Engineer: The target is a PilZ domain-containing protein from Novosphingobium.

Target sequence: MLVKRAAGHEGNSWGAAPRGPVITATYRRGVLRAKVSVSELTCRSARIDSMDAVKPGMLVWITLPGLEARPATVDWTSGFTAGLSFEAPLHPAILDAILDGRIGSVH

Starting binder: NEGEVDVERYLRFIITDLERALRSGVQSLEVAFEFVRDNLRILARRSKGKLRVSPSILREARRVARDNPDLLEKVLRAMEEAERQQ

Computed backbone of the complex, before any changes:
Amino acid sequence: MLVKRAAGHEGNSWGAAPRGPVITATYRRGVLRAKVSVSELTCRSARIDSMDAVKPGMLVWITLPGLEARPATVDWTSGFTAGLSFEAPLHPAILDAILDGRIGSVH
Amino acid sequence: NEGEVDVERYLRFIITDLERALRSGVQSLEVAFEFVRDNLRILARRSKGKLRVSPSILREARRVARDNPDLLEKVLRAMEEAERQQ
Repeated sequence: MLVKRAAGHEGNSWGAAPRGPVITATYRRGVLRAKVSVSELTCRSARIDSMDAVKPGMLVWITLPGLEARPATVDWTSGFTAGLSFEAPLHPAILDAILDGRIGSVH
Repeated sequence: NEGEVDVERYLRFIITDLERALRSGVQSLEVAFEFVRDNLRILARRSKGKLRVSPSILREARRVARDNPDLLEKVLRAMEEAERQQ
């Protein structure tokens, strides 16, 4: 989808940073399980970076810090980046806590 | 044909995302290492035996993790293991 490519174009430039906090989450697609980089997290969506090759329409599962795994659909891809939409949105207070590092203490 | 992985670009991405994770400060060094290890394994598999870590990538890894010598050592070992085990 051409309309969705603009969201992912600038995050991979040499020296450029994605906007907002970057966190690491657990990603699952079938039997593949890996840590991935999550950025541009909103209540309804996220950008992930990983070496896994996905296509729009695929179902994946993301475990954000302190939360249960949640289903997401791949909306678009660009290189090693994918845009995801959550099946059920995050509560805004939970989103804020994740972005502030108040949830998901490492063990 | 179009599924061929650009190994150098993807290795640079892994190092860039490690840098961003370290700067964010919201997660442990162990989780940052797990990101690198997991994605090196996926990349090695997708590269079909063609994964090679260039001197340029090694320099970037050293620069990014210079304040975390234990992490750097683990990252460099994971890169060596990915090359060896592919």

Analyst: Every structure and binding outcome here is computed, and none is measured.

Engineer: What does Y10N+N39F do to the binder?

Analyst: It is predicted to bind far worse, with no reliable pose. Y10, on the binder's first helix, lies against target M51 and F80. N39, on the second, hydrogen-bonds to the backbone of target K35 and M51. The mutant gives up both an aromatic surface and a hydrogen-bonding amide, so either mutation could be responsible.

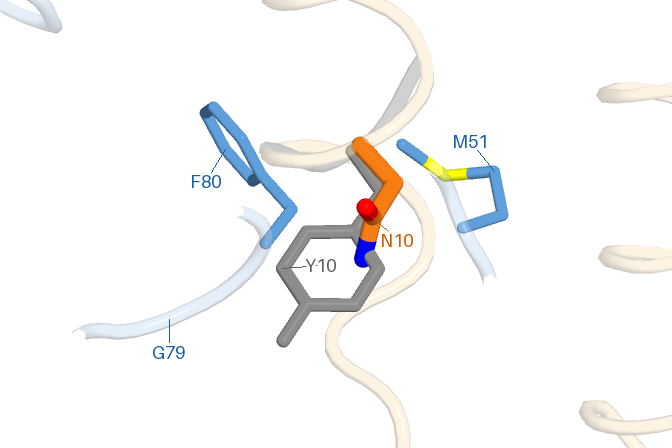
Y10N overlaid on the earlier pose near target M51 and F80, with the old side chain gray, the new one orange and target residues blue. Only one of the repeated predictions is pictured each time, with dashes for its possible hydrogen bonds; the text counts only contacts that most of the models share.

Engineer: And E34W+N39K+E60Y?

Analyst: The modelled interface deteriorates sharply, and the binder's placement becomes uncertain. Binder E34 normally meets target K35, whose charge tryptophan cannot complement, and lysine is a poor mimic of the short amide at 39. E60, on the third helix, has no lasting target contact to lose.

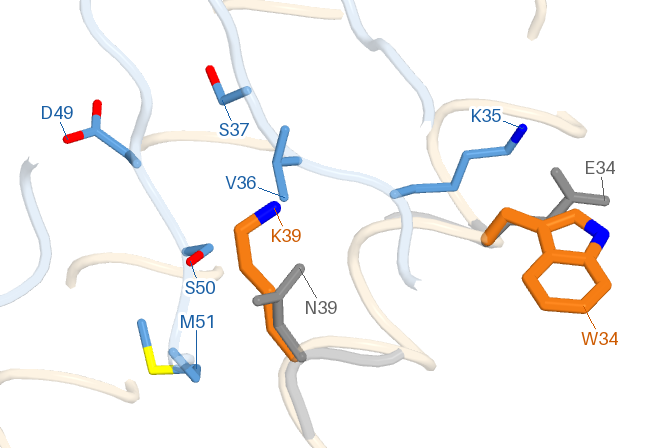
N39K and E34W overlaid on the earlier pose near target K35, S50 and M51.

Engineer: How does Y10G+F13E+D38G fare?

Analyst: Predicted affinity is much lower, without a trustworthy pose. Binder Y10 and F13 both cover target M51 and F80, while D38 hydrogen-bonds to the target's K35 backbone. The mutant removes all those side chains, puts an acid near target D49 and adds glycines that may loosen the helices.

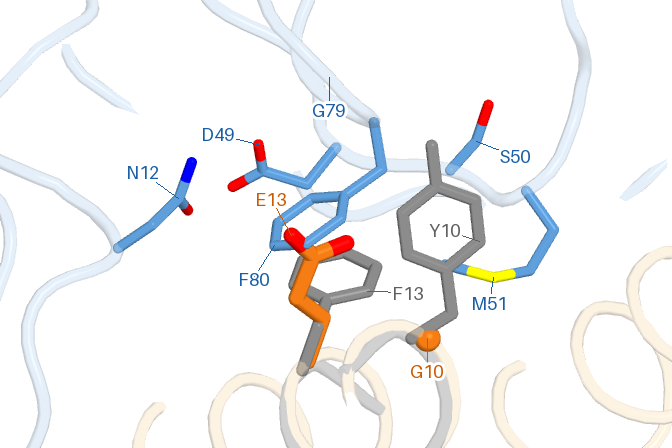
F13E and Y10G overlaid on the earlier pose near target D49, M51 and F80.

Engineer: What about R9Y+V26S+N39L?

Analyst: It is computed to be strongly unfavorable, and no dependable complex emerges. Binder R9 only grazes target F80, as loop residue V26 does target V22 and I23. Leucine cannot make N39's side-chain hydrogen bonds, which makes it the likeliest cause, though that is an inference.

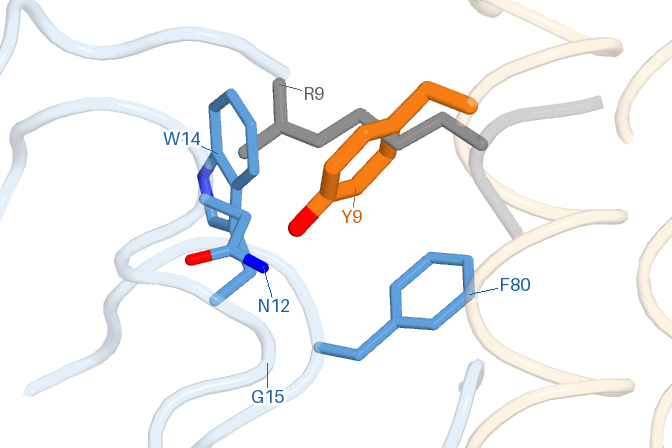
R9Y near target N12, W14 and F80.

Engineer: Take I14L+E34D+N39S.

Analyst: It is predicted to diminish binding greatly, leaving the pose unresolved. Each mutation keeps its chemical class but alters shape or reach: I14 against target M51, E34 beside target K35, and N39 at the backbone of both. Similar chemistry apparently isn't enough at one or more of these sites.

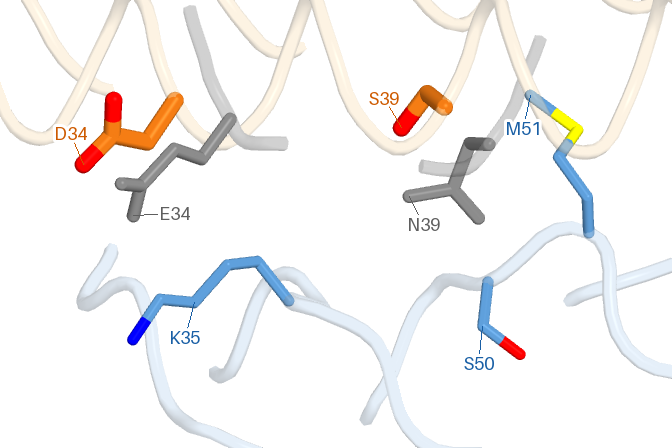
N39S and E34D near target K35, S50 and M51.

Engineer: What happens with D17R+F35N?

Analyst: The mutant is predicted to bind much worse and has no convincing placement. Binder D17 hydrogen-bonds to target S37 but sits near the like-charged target D49, so arginine is plausible on charge alone. However, binder F35 covers the target strand from K35 to S37, which asparagine could hardly do. The effects can't be separated.

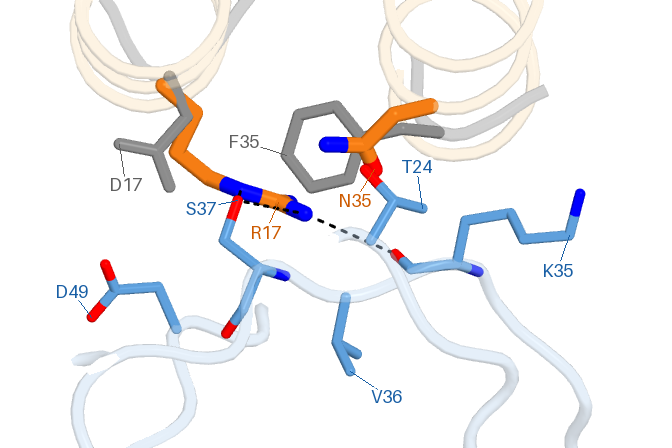
D17R and F35N near target K35, V36, S37 and D49.

Engineer: And V31K+N39Q?

Analyst: It is computed to be very unfavorable, with no credible pose. Binder V31 rests against target T24, and lysine puts a long, charged chain there. Glutamine keeps the amide at 39, but its extra carbon may spoil the hydrogen-bond geometry.

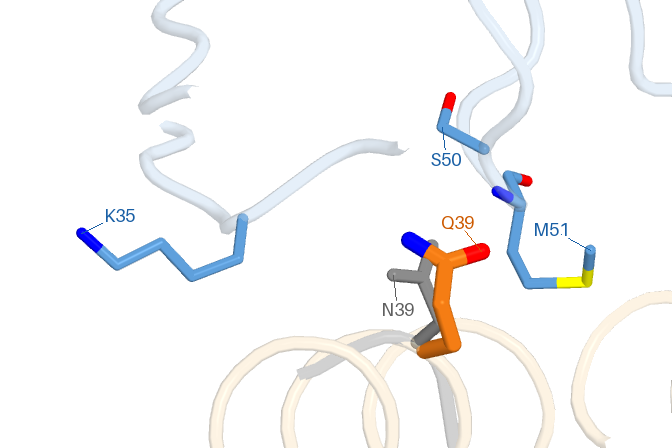
N39Q overlaid on the earlier pose near target K35, S50 and M51.

Engineer: How about Y10K+I14V+R20F?

Analyst: Predicted affinity falls steeply, and the docking is uncertain. The mutations at 10 and 14 both reduce the nonpolar cover for target M51. Binder R20 lies along target P18 and V22, where a rigid ring may fit less well than a flexible chain.

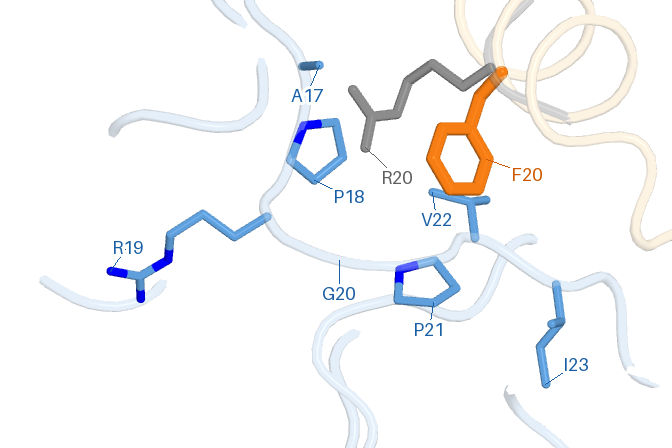
R20F overlaid on the earlier pose near target P18, P21 and V22.

Engineer: What does E34Y do alone?

Analyst: The modelled interface deteriorates badly, with no reliable pose. This isolates the binder's glutamate next to target K35. Since the mutants with tryptophan or aspartate here also fare poorly, both charge and reach may matter.

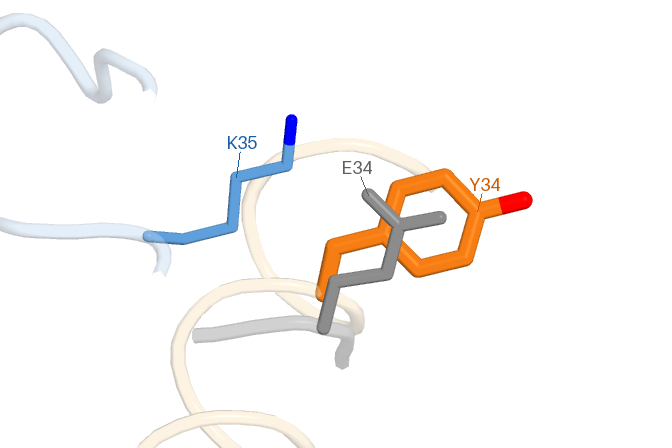
E34Y near target K35.

Engineer: And F13L?

Analyst: It is predicted to bind worse, and its placement is doubtful. Binder F13 spans target D49, S50, M51 and F80. Leucine is still hydrophobic, but probably lacks the broad, flat face this patch suits. The starting binder remains the working design.

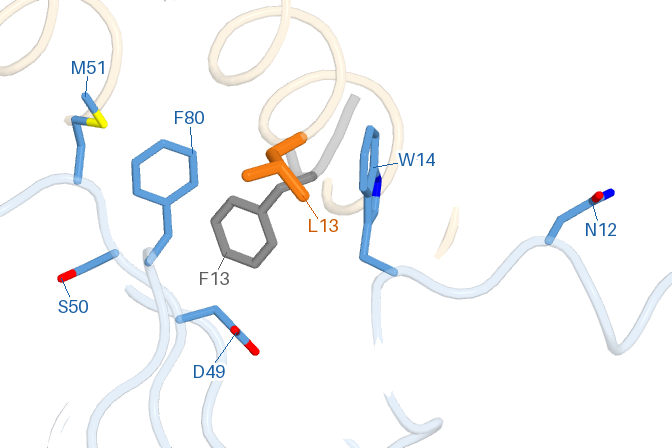
F13L near target D49, S50, M51 and F80.

Engineer: What about T16G+D17Q?

Analyst: It is predicted to boost binding greatly and becomes the working design. Q17 keeps the hydrogen bond to target S37 and now rests against target D49 without a repelling charge. Binder N39 also gains contact with target S50. Position 16 makes no lasting contact either way, so relief of repulsion is the likely explanation, though D17Q isn't isolated.

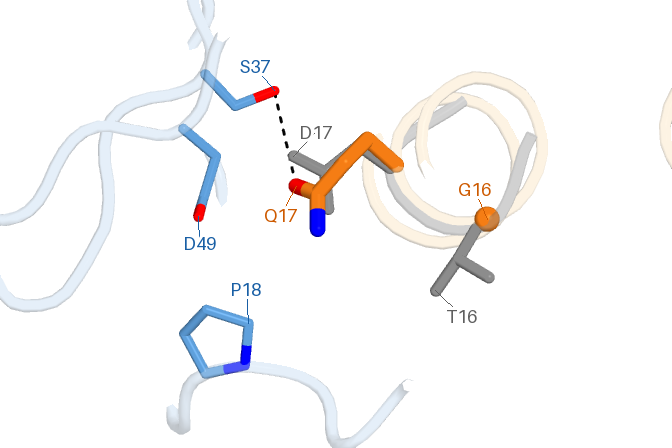
D17Q and T16G near target P18, S37 and D49.

Engineer: From there, what does Y10F+Q17R give?

Analyst: Predicted affinity is far lower, and the binder adopts a different pose. F10 still meets target M51 and F80 and adds S50. R17 keeps the bond to target S37 and forms a salt bridge with target D49. These contacts don't explain the loss, but they show that gaining a salt bridge guarantees nothing.

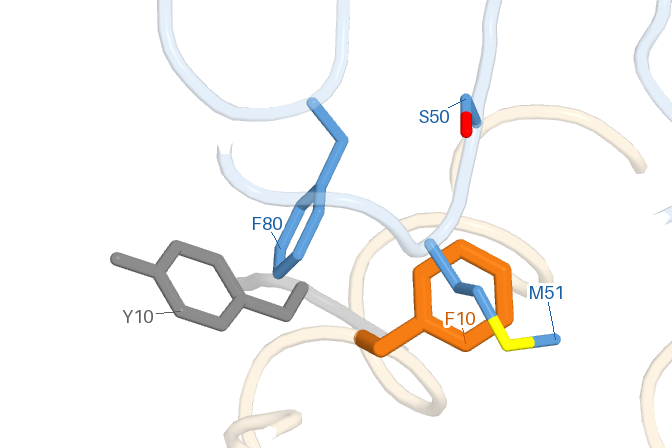
Y10F near target S50, M51 and F80.

Engineer: And A32H?

Analyst: The modelled interface improves, so this mutation is carried forward. Alanine, on the binder's second helix, has no steady target contact, and histidine just brushes target T24. Binder Q27 loses a hydrogen bond to that threonine but gains contact with target I23, while binder F13 picks up target S50. A small resettling may be responsible, but the contacts give no clear reason.

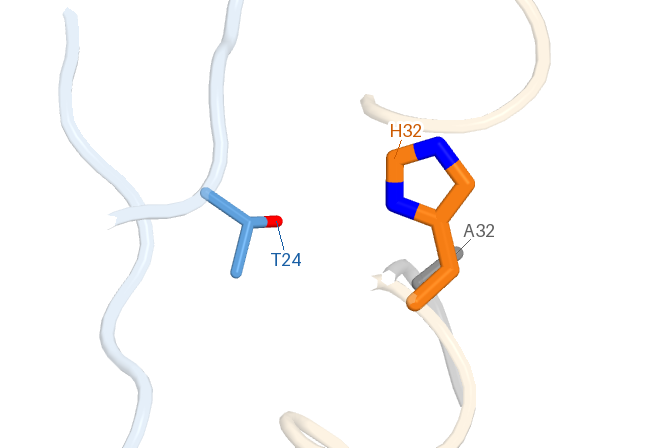
A32H near target T24.

Engineer: How does N39D fare?

Analyst: It is computed to be highly unfavorable. Aspartate still touches target M51 but loses the hydrogen bonds to the target's K35 and M51 backbone, along with the S50 contact. The pose shifts, and binder E34 parts from target K35, although binder V26 gains contacts with target P21 and V22. Aspartate matches asparagine's size but cannot donate a hydrogen bond. Taken with the other replacements here, this suggests the site needs an amide at exactly that reach.

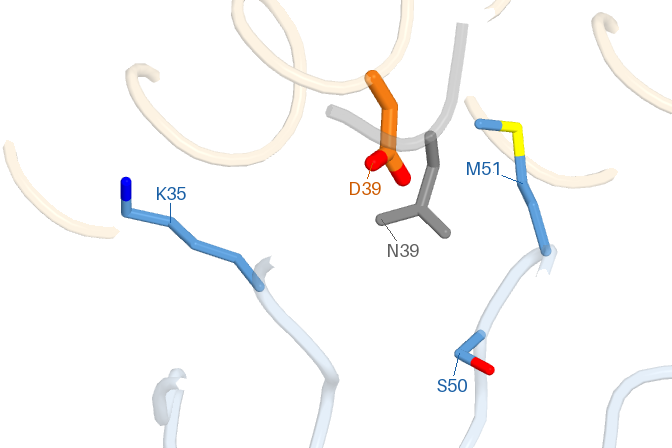
N39D near target K35, S50 and M51.

Engineer: What about F13Y+V26P+L29D?

Analyst: It is predicted to bind better and takes over as the working design. Y13 hydrogen-bonds to target D49 and stays against F80, while leaving S50 and M51. Loop position 26 trades contact with target G101 for a light touch on S105, and binder Q27 leaves target I23. Position 29 makes no steady contact before or after. The new bond, a stiffer loop or an acid near the start of the second helix could each help.

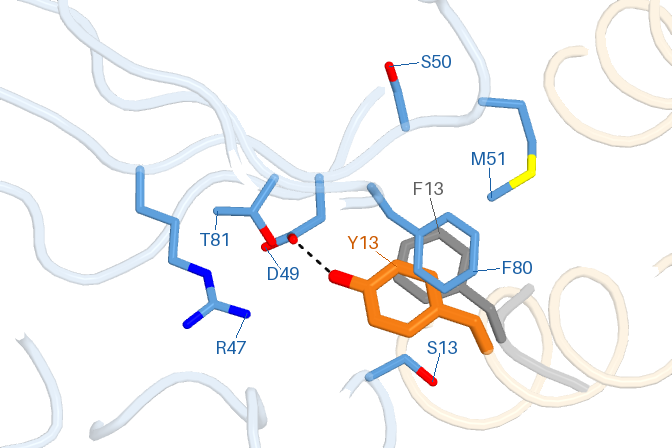
F13Y near target D49, M51 and F80.

Engineer: And R9L+F35Y?

Analyst: Predicted affinity is about the same, so neither mutation is kept. Position 9 still only skims target F80, and tyrosine covers target K35 and V36 as phenylalanine does. Binder Q17 gains a hydrogen bond to target D49, while N39 loses contact with target S50. The extra hydroxyl at 35 seems tolerated.

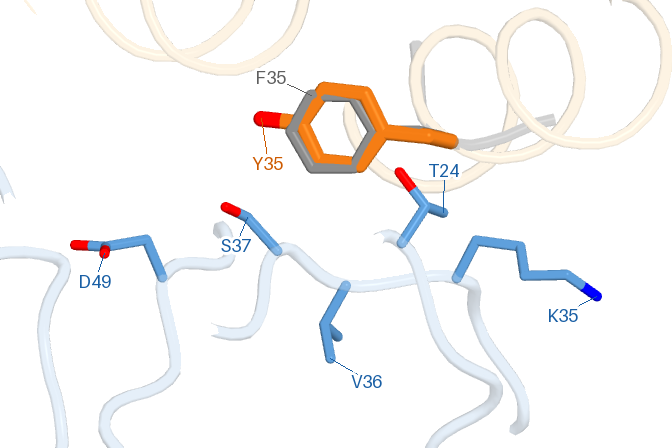
F35Y near target K35, V36 and S37.

Engineer: What does R20Y do?

Analyst: It is predicted to diminish binding severely, and the binder docks differently. Where arginine lies along target P18 and V22, tyrosine instead meets target I94, A97 and I103 and hydrogen-bonds to R102. As with the earlier phenylalanine, a ring here may not suit the original arrangement.

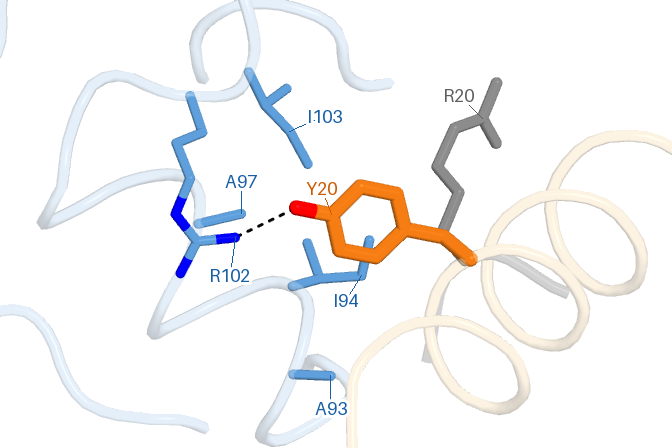
R20Y near target I94, A97, R102 and I103, with the old binder overlaid on the new pose.

Engineer: And the reversion Y13F?

Analyst: The modelled interface is essentially as good, and Y13 stays. Phenylalanine gives up the hydrogen bond to target D49 but regains contact with M51. So the ring appears to matter more than the hydroxyl, and the earlier gain probably owes something to V26P, L29D or both.

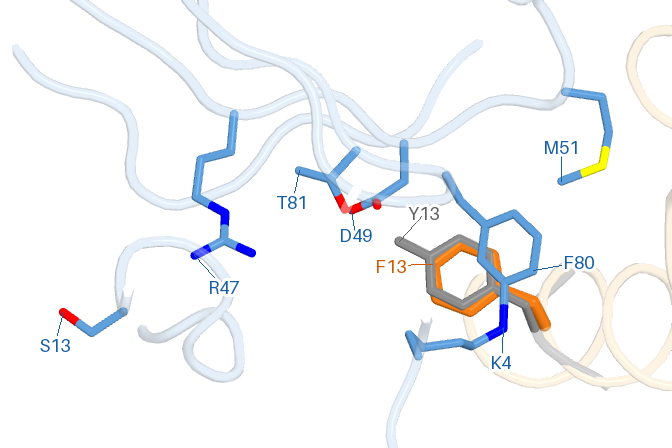
Y13F near target D49, M51 and F80.

Engineer: What about R9Y+Q17E+F35H?

Analyst: It is predicted to bind far worse and is not kept. Y9 settles against target F80, and H35 keeps its strand contacts while adding a hydrogen bond to target T24. E17 still bonds to target S37, but loses its packing against P18 and D49 and returns a negative charge beside the latter. That repulsion is a plausible cause, though the other mutations may contribute.

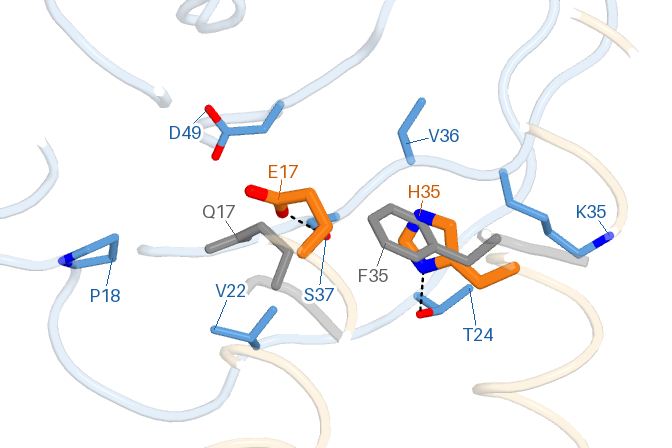
F35H and Q17E near target T24, K35, S37 and D49.

Engineer: Which design comes out best overall?

Analyst: The one carrying F13Y+T16G+D17Q+V26P+L29D+A32H. It is predicted to bind far better than the start, with a confidently modelled interface.

Final sequence: NEGEVDVERYLRYIIGQLERALRSGPQSDEVHFEFVRDNLRILARRSKGKLRVSPSILREARRVARDNPDLLEKVLRAMEEAERQQ

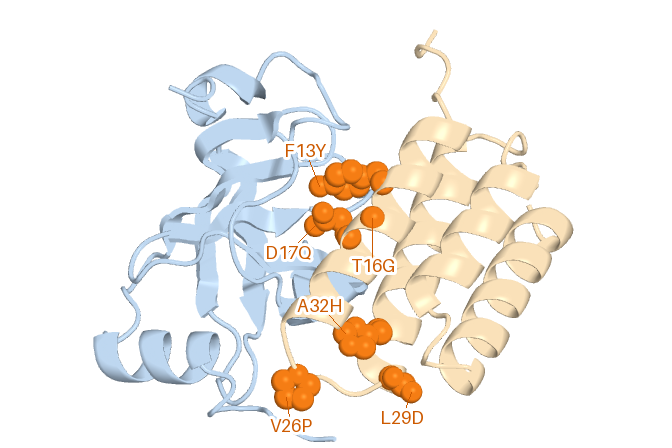
The final complex, with the target pale blue, the binder pale orange and side chains that differ from the start as orange spheres.

Engineer: So what does this target want from a binder?

Analyst: The predictions favor nonpolar cover around target M51, supplied by binder Y10, I14, I42 and L43, with Y10 and an aromatic ring at 13 against target F80. They favor asparagine at 39 for hydrogen bonds to the target backbone, which binder Q27, D38 and R46 also engage. Neutral glutamine suits 17, beside target S37 and D49, and glutamate suits 34, where it forms a salt bridge with target K35. Phenylalanine or tyrosine at 35 covers the target strand, and arginine at 20 lies along target P18 and V22.

They disfavor replacing N39, shrinking 13 to leucine, and putting rings at 20 or 34. Either charge at 17 is also suspect, although that evidence comes only from combined mutations.